# Designing a Minibinder for Ahniella LolA

The target is LolA from Ahniella, a carrier protein that ferries lipoproteins to the bacterial outer membrane.

Target sequence: MISGKRLVLILLALSLEWPSGAASATTIESLVAGLKREPPVHEPFAEFRFSRFTKKPAQSRGELQYLGPTHLVRAVQTPRPEQSTIANGMITIERPGQSKRQYALKRVPALAALLDSVTGLLGGDLARLQAGFAIESSDLESGFRLSLIPKQAAMQKRLSRIDVLGQGPHVHCLAFVEPDHEQSLLVLGDRVATLPADVTTVDALTQFCQKP

Starting binder, 93 residues: SKKEEYEELRERLEEVALNRAGLYVVNLSELKREFKSFRRSLVELEESAESEEEKEKAEELKELLKEIYDYYKEYYGEDGFKDILGLMEELVE

Predicted complex (target, then binder):
């Protein structure tokens, strides 16, 4: 008397926990970590300040120097030479033919927070960025956009978001978007040398920032 | 007290001066509003100054305001400041 039902246990191999949420967090984490630069970093910059009250954007050019998490230099070369140094909790402003001015960074919390965002980006420090900002990312046809949305009321008065435009390990531009939709754009790196001579609009400059 | 008023105005002026050290320059509309406020406060302090110390502090603040104004006027160009040029030049002359 043979009563044998074959028990077929099909155990699916270990469910591949494809971490959907971990993949999203890993994408932002890997993107920000990939931006990390080892100091010293010297980057050419061009700054464009758009306003509805001016016919053309205000412009400046020079060098940004990232010398450590708390050490940043903005050396303006044109239109008028000026150096701003942030180090040791102090801001030093130096202009040829004028007395050096020095201030405690703690007197300007909104500026301190903004500078933390820039050094956080260049240092690849996601935790530092998340302390001050909600972070959103999107893929572009050729590159990325990170949107940094301020958490602190002091910064929210001046700034709706910072858009970080780049590709691979490189930041191309920072766009500082204000509550009234006016913008400043900071172009970084060797691409400054290829800027069109007659950039007059945010859209034209943003398209430049998105190019490979 | 007047001493507190001078120090408060100095702190506000220094805050505006320090915004130029950032990677992004303050909104032009807000900046012009601050300059009008600084001018008003400084004129009141100058008119009420009694001692030589108070007059010296008012002059120091006027020079600081002139420096900050000249910087931002150069940065934005005169077009951005047309509506306040006369007011500011009367003060900083």
């Amino acid at each position: 008397m043979i009563s044998g039902k074959r028990l077929v246990l099909i155990l699916l191999a270990l469910s591949l926990e494809w971490p959907s949420g971990a993949a999203s967090a890993t994408t932002i984490e890997s993107l920000v970590a990939g931006l990390k630069r080892e100091p010293p970093v010297h980057e050419p910059f061009a700054e464009f300040r758009f306003s509805r009250f001016t016919k053309k954007p205000a412009q400046s050019r020079g060098e940004l120097q990232y010398l450590g998490p708390t050490h940043l230099v903005r050396a303006v070369q044109t239109p008028r030479p000026e150096q701003s140094t942030i180090a040791n909790g102090m801001i030093t402003i130096e202009r040829p033919g004028q007395s050096k001015r020095q201030y405690a960074l703690k007197r300007v919390p909104a500026l301190a927070a903004l500078l933390d965002s820039v050094t956080g980006l260049l240092g690849g420090d996601l935790a530092r960025l998340q302390a001050g900002f909600a972070i959103e990312s999107s893929d572009l046809e050729s590159g990325f956009r990170l949107s940094l949305i301020p958490k602190q009321a002091a910064m929210q008065k001046r700034l709706s978001r910072i858009d970080v435009l780049g590709q691979g390990p490189h930041v191309h531009c920072l766009a500082f978007v204000e509550p009234d939709h006016e913008q400043s754009l900071l172009v970084l790196g060797d691409r400054v040398a290829t800027l069109p001579a007659d950039v007059t609009t945010v859209d034209a400059l943003t398209q430049f920032c998105q190019k490979p | 007290s007047k001493k507190e008023e001078y120090e408060e105005l100095r702190e506000r002026l220094e805050e505006v001066a320090l915004n130029r050290a950032g990677l992004y320059v303050v909104n032009l509309s807000e900046l012009k509003r601050e300059f009008k406020s600084f001018r008003r406060s400084l004129v009141e302090l100058e008119e009420s100054a009694e001692s030589e110390e108070e007059k010296e502090k008012a002059e120091e603040l006027k020079e600081l305001l002139k420096e900050i104004y000249d910087y931002y006027k150069e940065y934005y160009g005169e077009d951005g400041f047309k509506d306040i040029l006369g007011l500011m030049e009367e003060l900083v002359e």

The site on LolA spans strands, loops and helices. It mixes nonpolar side chains (Ile93, Val108, Leu114) with arginines (Arg49, Arg80, Arg95, Arg101, Arg107, Arg158) and acids (Glu82, Glu178, Asp180). The starting binder meets it through its first three helices and the loop after helix 1.

All structures here are model-generated, and all effects on binding are predicted from them rather than measured. Each round alters the current lead, the best design so far, beginning with the starting binder.

## Round 1: Glu14Asn and Tyr24Phe

Under Glu14Asn and Tyr24Phe, the interface is predicted to become far weaker. In the lead, Glu14 on helix 1 forms a salt bridge with target Arg107, while loop residue Tyr24 hydrogen-bonds to target Glu178 and the Arg158 backbone. Asparagine lacks the charge and phenylalanine the hydroxyl. Either loss could matter, but the variant cannot be placed reliably on LolA.

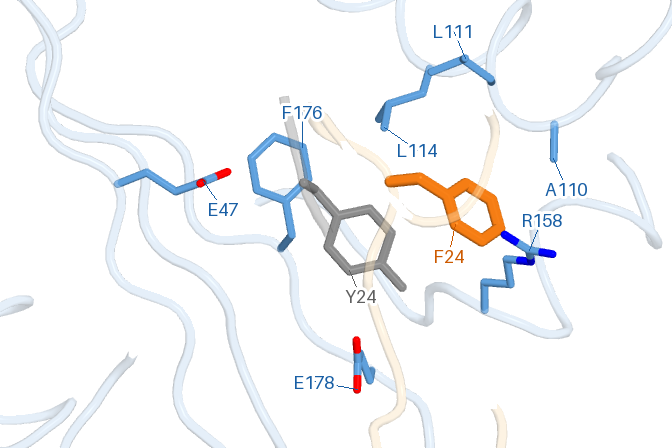
Tyr24Phe overlaid on the earlier pose near target Leu114, Arg158 and Glu178, with the old side chain gray, the new one orange and target residues blue. Throughout, dashed lines are the polar contacts of just the one model drawn; the text goes by what most predictions agree on, which may be fewer bonds.

## Round 2: Arg20Met and Leu64Arg

Against the target, the Arg20Met and Leu64Arg form is expected to perform far worse than the current lead. Binder Arg20, on helix 1, pairs with target Glu82 and rests on Ile93; methionine cannot supply that charge. On helix 3, the new Arg64 may be repelled by nearby target Arg101. No dependable pose emerges to separate these explanations.

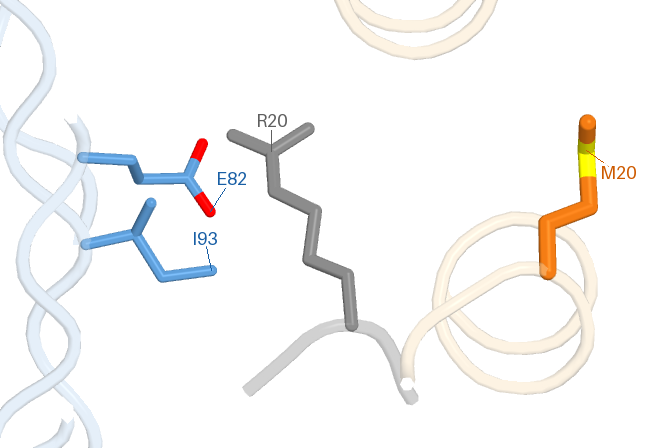
Arg20Met overlaid on the earlier pose, with target Glu82 and Ile93.

## Round 3: Ala17Ile and Tyr24Leu

Ala17Ile and Tyr24Leu leave predicted binding on par with the current lead, which stays in place. Binder Ile17 only brushes target Ile93, and Leu24 gives up the tyrosine's packing and hydrogen bonds. Binder Leu23 also loses some packing, while Ser29 gains contact with target Phe53. Tyrosine therefore appears dispensable at position 24, at least alongside Ile17.

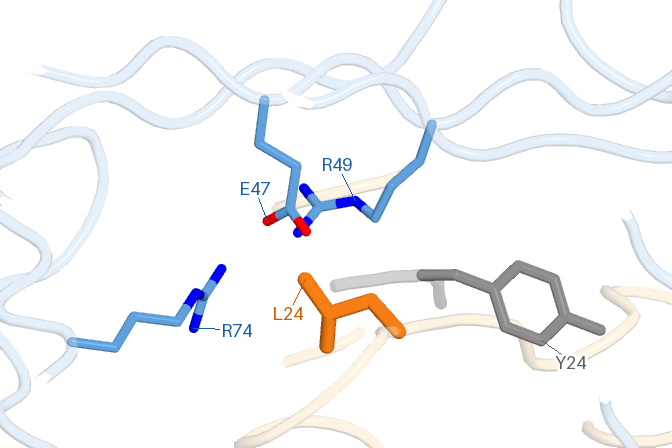
Tyr24Leu with target Glu47, Arg49 and Arg74, the old binder overlaid on the new pose.

## Round 4: Arg20Tyr and Tyr24Met

The Arg20Tyr and Tyr24Met variant is predicted to bind far less tightly than the current lead. Its placement is uncertain, but Tyr20 cannot form a salt bridge with target Glu82, and Met24 offers no hydroxyl to target Glu178. Since position 24 accepts leucine in round 3, suspicion falls more heavily on losing Arg20.

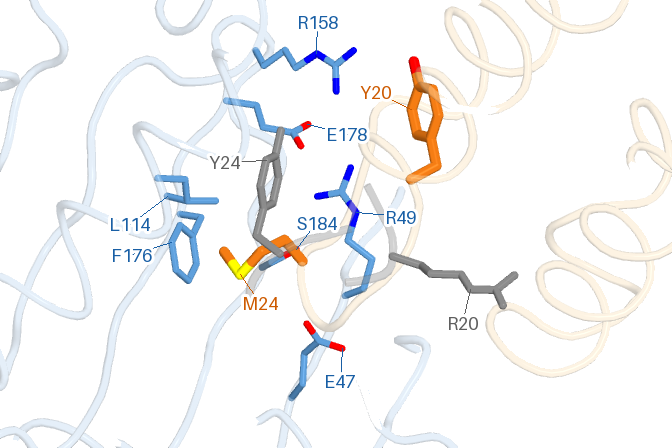
Arg20Tyr and Tyr24Met overlaid on the earlier pose, with target Arg49, Leu114, Phe176 and Glu178.

## Round 5: Ala17Trp and Tyr71Phe

With Ala17Trp and Tyr71Phe, the modelled interface weakens. The large Trp17 reaches target Ile93 and Arg95, but Phe71 on helix 3 loses the tyrosine's contact with target Glu82. Despite gains elsewhere, binder Tyr24 and Tyr75 also lose hydrogen bonds. The added packing may not repay these disturbances.

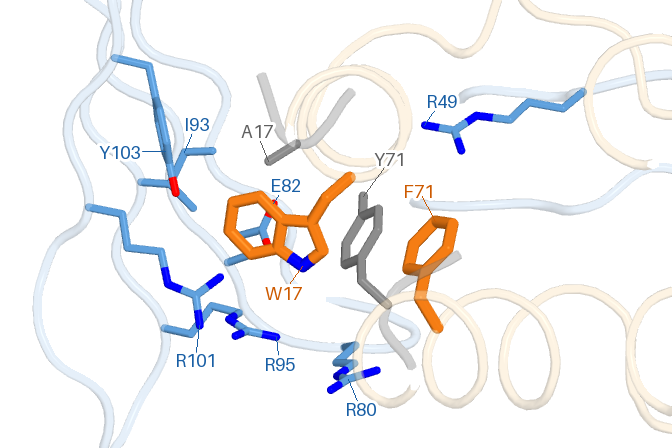
Ala17Trp and Tyr71Phe, with target Glu82, Ile93, Arg95 and Tyr103.

## Round 6: Ala21Gly and Tyr24His

The Ala21Gly and Tyr24His form is computed to perform worse than the current lead. Gly21, on helix 1, gains a backbone hydrogen bond to target Ser84. His24 still lies against target Leu114 and Phe176 but lacks the tyrosine's hydrogen bonds. Those bonds also vanish in round 3 without a net penalty, so they do not fully explain this result.

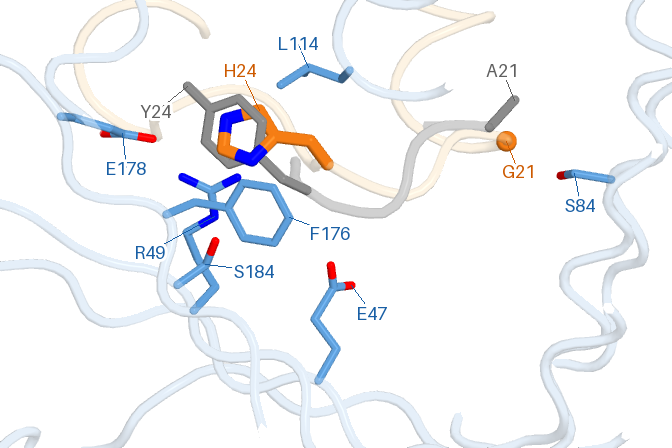
Ala21Gly and Tyr24His, with target Ser84, Leu114, Phe176 and Glu178.

## Round 7: Ala17Pro and Asp79Pro

Ala17Pro and Asp79Pro are expected to make a far poorer binder than the current lead. Ala17 only grazes target Ile93 and Tyr103, and binder Asp79 scarcely meets target Phe53, yet the variant finds no convincing pose. Both positions are helical, and proline lacks the amide hydrogen that a helix uses, so backbone distortion is a plausible cause.

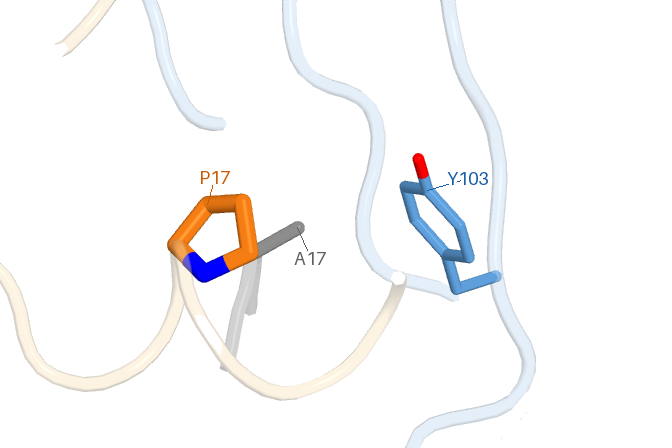
Ala17Pro overlaid on the earlier pose, with target Tyr103.

## Round 8: Leu23Met and Tyr75Lys

The Leu23Met and Tyr75Lys variant is predicted to bind less tightly than the current lead. Loop residue Leu23 sits among target Leu64, Val118, Phe176 and Leu186, whereas Met23 meets target Ala110. On helix 3, Tyr75 lies against target Arg49 and Ala58, whereas Lys75 pairs with target Glu178. The whole pose differs, perhaps because lysine is a poor neighbour for that arginine.

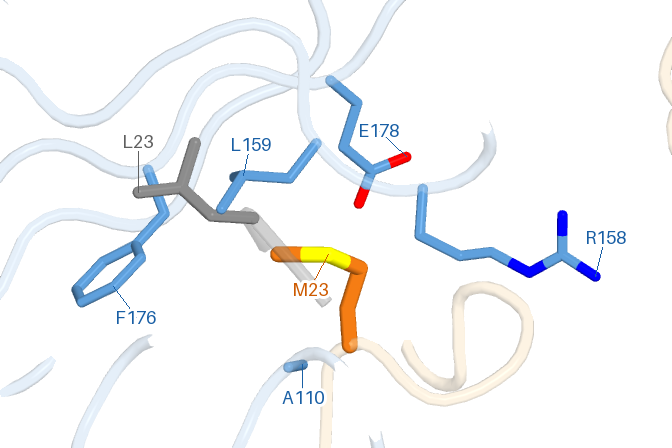
Leu23Met with target Ala110, Phe176 and Glu178, the old binder overlaid on the new pose.

## Round 9: Arg20Lys and Lys32Arg

Under Arg20Lys and Lys32Arg, the interface is expected to become far weaker. Both substitutions conserve charge, yet no reliable pose results. Lys32, on helix 2, only skims target Phe53, making position 20 the likelier cause. Arginine's reach and flat guanidinium group may suit target Glu82 in a way that lysine's amine does not.

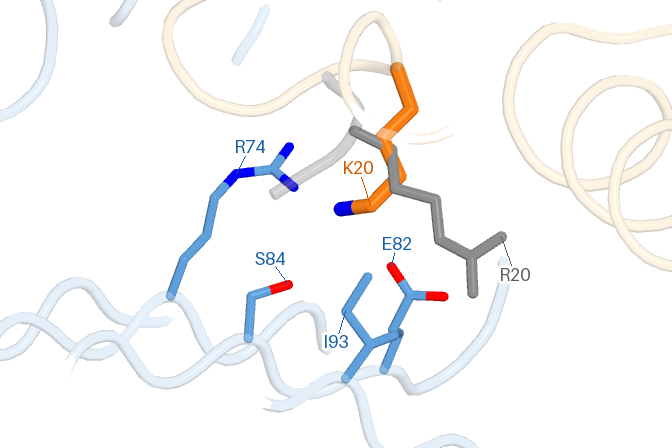
Arg20Lys overlaid on the earlier pose, with target Arg74, Glu82, Ser84 and Ile93.

## Round 10: Leu18Ile and Glu74Asp

Against LolA, the Leu18Ile and Glu74Asp form is predicted to outperform the current lead, and both substitutions are carried forward. Ile18, on helix 1, keeps target Tyr103 and Val108 but leaves Ile91. Asp74, on helix 3, keeps the salt bridge to target Arg80, drops that to Arg95 and adds packing against Pro79. Binder Val25 and Ser29 now meet target Arg49 and Phe53, respectively. Similar chemistry in a different shape may seat the binder better.

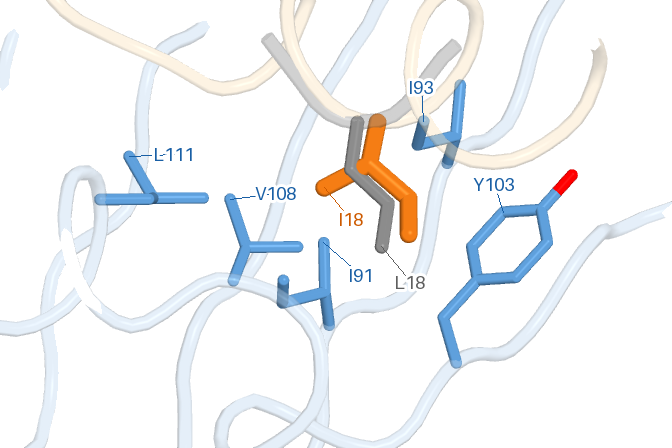
Leu18Ile, with target Ile91, Tyr103 and Val108.

## Round 11: Leu23Gly and Lys62Arg

Leu23Gly and Lys62Arg give a better predicted binder, which becomes the current lead. Gly23 surrenders the leucine's packing against target Val118, Phe176 and Leu186, while position 62 on helix 3 has no lasting target contact before or after. Binder Arg20 loses some contacts, but neighbouring Ala21 gains a backbone hydrogen bond to target Ser84 and packing against Ile93. A more flexible loop may let helix 1 settle differently, though a contribution from Arg62 cannot be excluded.

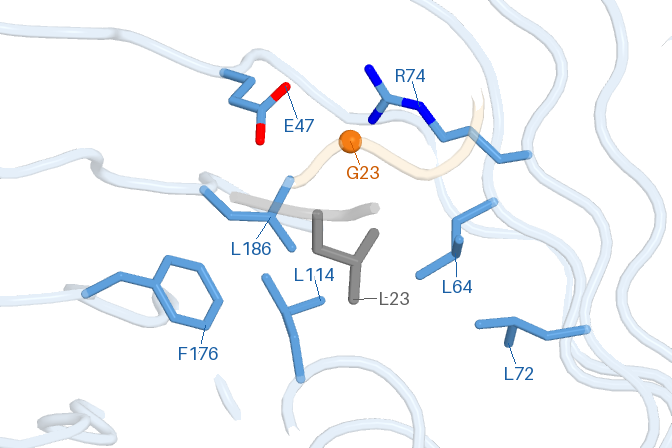
Leu23Gly, with target Glu47, Arg74, Leu114, Phe176 and Leu186.

## Round 12: Leu64Arg and Glu67Leu

The Leu64Arg and Glu67Leu variant is computed to bind far less tightly than the current lead. Glu67, on helix 3, forms salt bridges with target Arg95 and Arg101, and binder Leu64 lies near the latter. The variant has no trustworthy pose, plausibly because it removes an acid and adds a positive charge beside a basic patch.

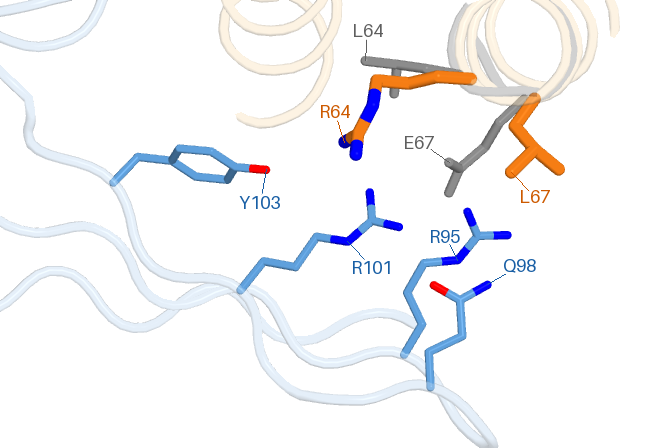
Leu64Arg and Glu67Leu overlaid on the earlier pose, with target Arg95, Gln98, Arg101 and Tyr103.

## Round 13: Leu28Glu and Tyr76Trp

With Leu28Glu and Tyr76Trp, the predicted interface weakens greatly. Leu28, on helix 2, rests against target Phe53, a nonpolar partner ill suited to glutamate. Tyr76, on helix 3, hydrogen-bonds to target Arg49, and tryptophan is bulkier and lacks its hydroxyl. Either mismatch could explain why the variant cannot be positioned with confidence.

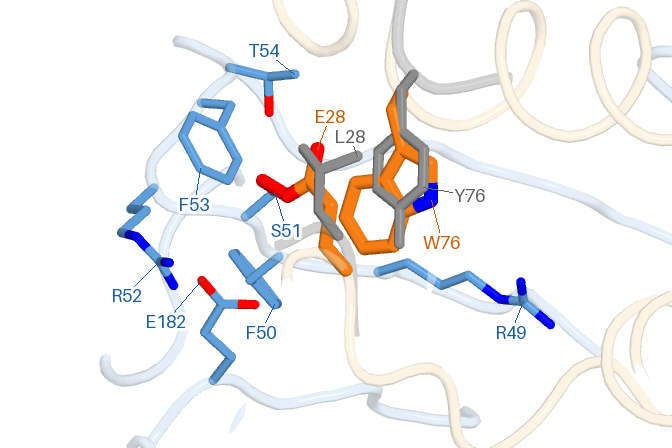
Leu28Glu and Tyr76Trp, with target Arg49, Phe53 and Glu182.

## Round 14: Glu14Phe and Ser29Ala

The Glu14Phe and Ser29Ala form is expected to perform far worse than the current lead. Ala29, on helix 2, preserves contact with target Phe53. Phe14 still meets target Tyr103 but loses the salt bridge to Arg107, which pairs with binder Glu11 instead. Together with round 1, this suggests that the acid matters specifically at position 14.

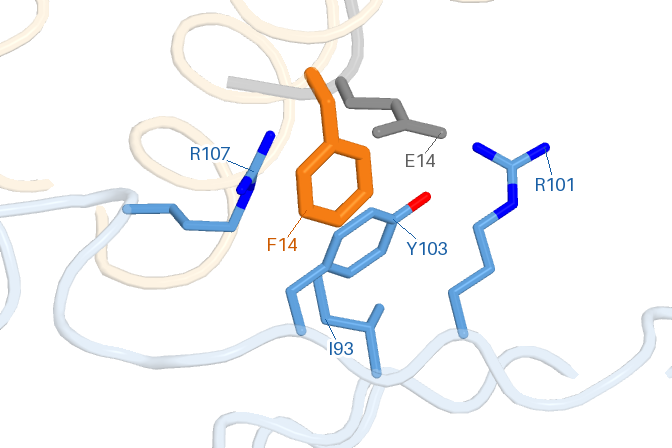
Glu14Phe, with target Tyr103 and Arg107.

## Round 15: Ala17Ile and Ser29Lys

Ala17Ile and Ser29Lys are predicted to make a better binder, and both pass into the current lead. Ile17 lightly touches target Ile93 and Arg101, where alanine has no steady contact. Lys29 keeps the contact with target Phe53, although its charge approaches target Arg52. The larger side chains may cover more surface, but the contacts offer no clear explanation.

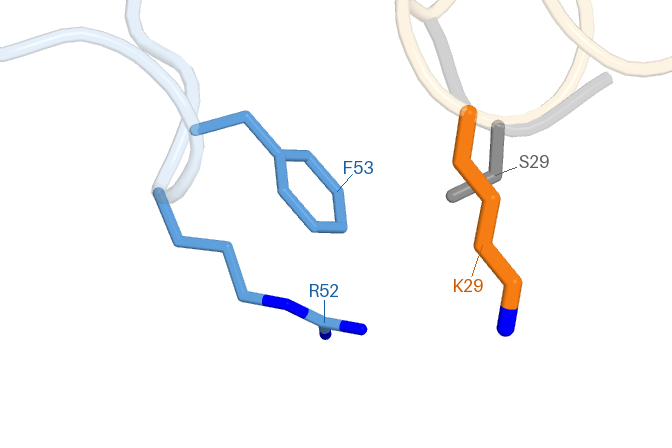
Ser29Lys, with target Arg52 and Phe53.

## Round 16: Glu14Asn and Glu67His

The Glu14Asn and Glu67His variant is expected to bind far less tightly than the current lead. It removes the acids that pair with target Arg107 and with Arg95 and Arg101, and no credible pose remains. Asparagine and histidine can hydrogen-bond, so polarity alone seems unable to replace negative charge at one or both positions.

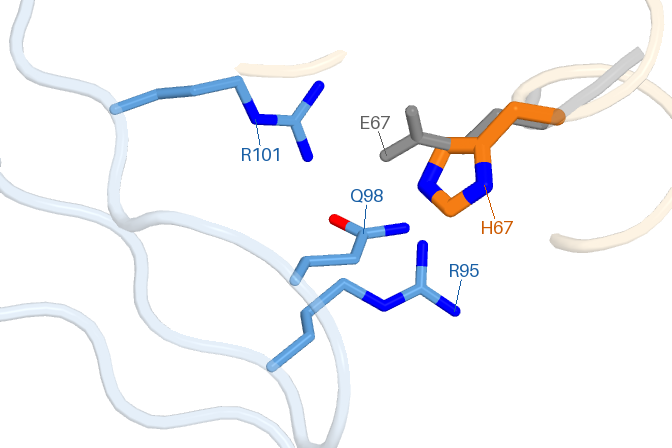
Glu67His overlaid on the earlier pose, with target Arg95, Gln98 and Arg101.

## Round 17: Glu15Tyr and Leu64Val

Under Glu15Tyr and Leu64Val, the computed interface becomes weaker. Tyr15, on helix 1, meets target Val108 as glutamate does, but binder Asn19 loses its contact there. The shorter Val64 no longer reaches target Arg101, which also loses its salt bridge with binder Glu67. The cost may thus arise through neighbouring residues.

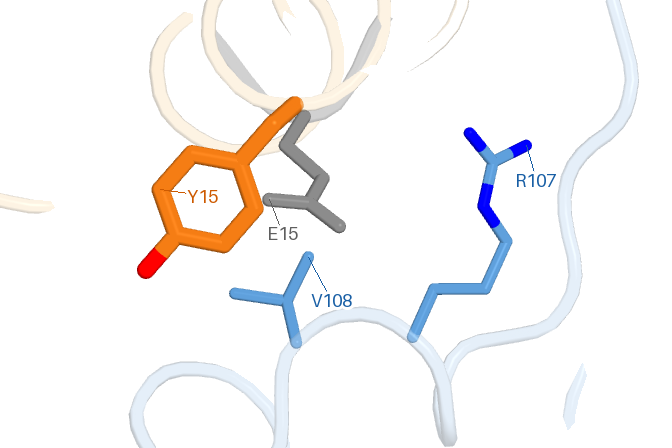
Glu15Tyr, with target Arg107 and Val108.

## Round 18: Glu67Val and Asp74Trp

Against the target, the Glu67Val and Asp74Trp form is predicted to perform far worse than the current lead. Helix 3 loses its salt bridges to target Arg80, Arg95 and Arg101. The pose shifts, bringing Val67 to target Phe53 and Trp74 to target Arg158, which suggests that the acids help hold this helix in register.

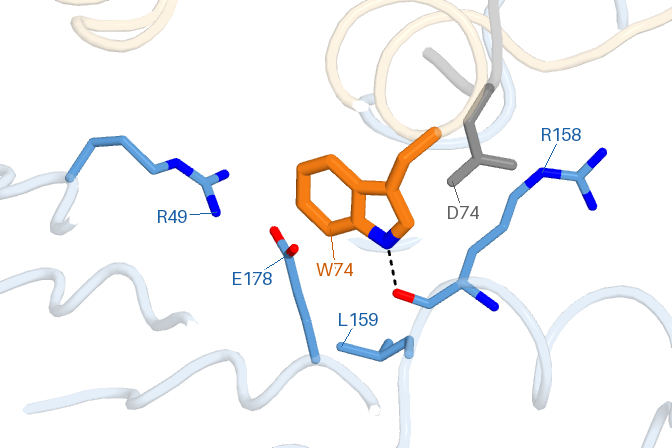
Asp74Trp with target Arg49, Arg158 and Glu178, the old binder overlaid on the new pose.

## The final design

The best design is the lead from round 15, predicted to bind far better than the starting binder and modelled with a confident interface. It carries Ala17Ile, Leu18Ile, Leu23Gly, Ser29Lys, Lys62Arg and Glu74Asp.

Final sequence: SKKEEYEELRERLEEVIINRAGGYVVNLKELKREFKSFRRSLVELEESAESEEEKEKAEELRELLKEIYDYYKDYYGEDGFKDILGLMEELVE

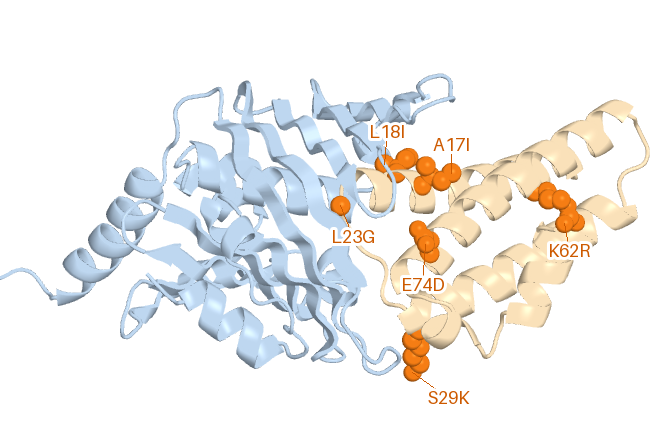
The final complex, with LolA pale blue, the binder pale orange and side chains that differ from the start as orange spheres.

## What LolA wants from a binder

Because substitutions come in pairs, preferences at single positions are inferences. Above all, the predictions favor binder acids facing target arginines: Glu14 opposite Arg107, Glu67 opposite Arg95 and Arg101, and Asp74 opposite Arg80. They also favor arginine itself at binder position 20, paired with target Glu82. Binder Asn27 and Glu30, never varied, engage target Glu178 and Arg158, respectively.

Around these charges, the favored design places Ile18 against target Tyr103 and Val108, Tyr71 against target Pro79 and Arg80, and Tyr75 and Tyr76 against target Arg49 and Ala58. Isoleucine at binder position 17, glycine at 23 and lysine at 29 are well accommodated.

The predictions argue against neutralizing binder Glu14 or Glu67, replacing Arg20 even with lysine, introducing charge at positions 28, 64 or 75, and placing proline within the helices.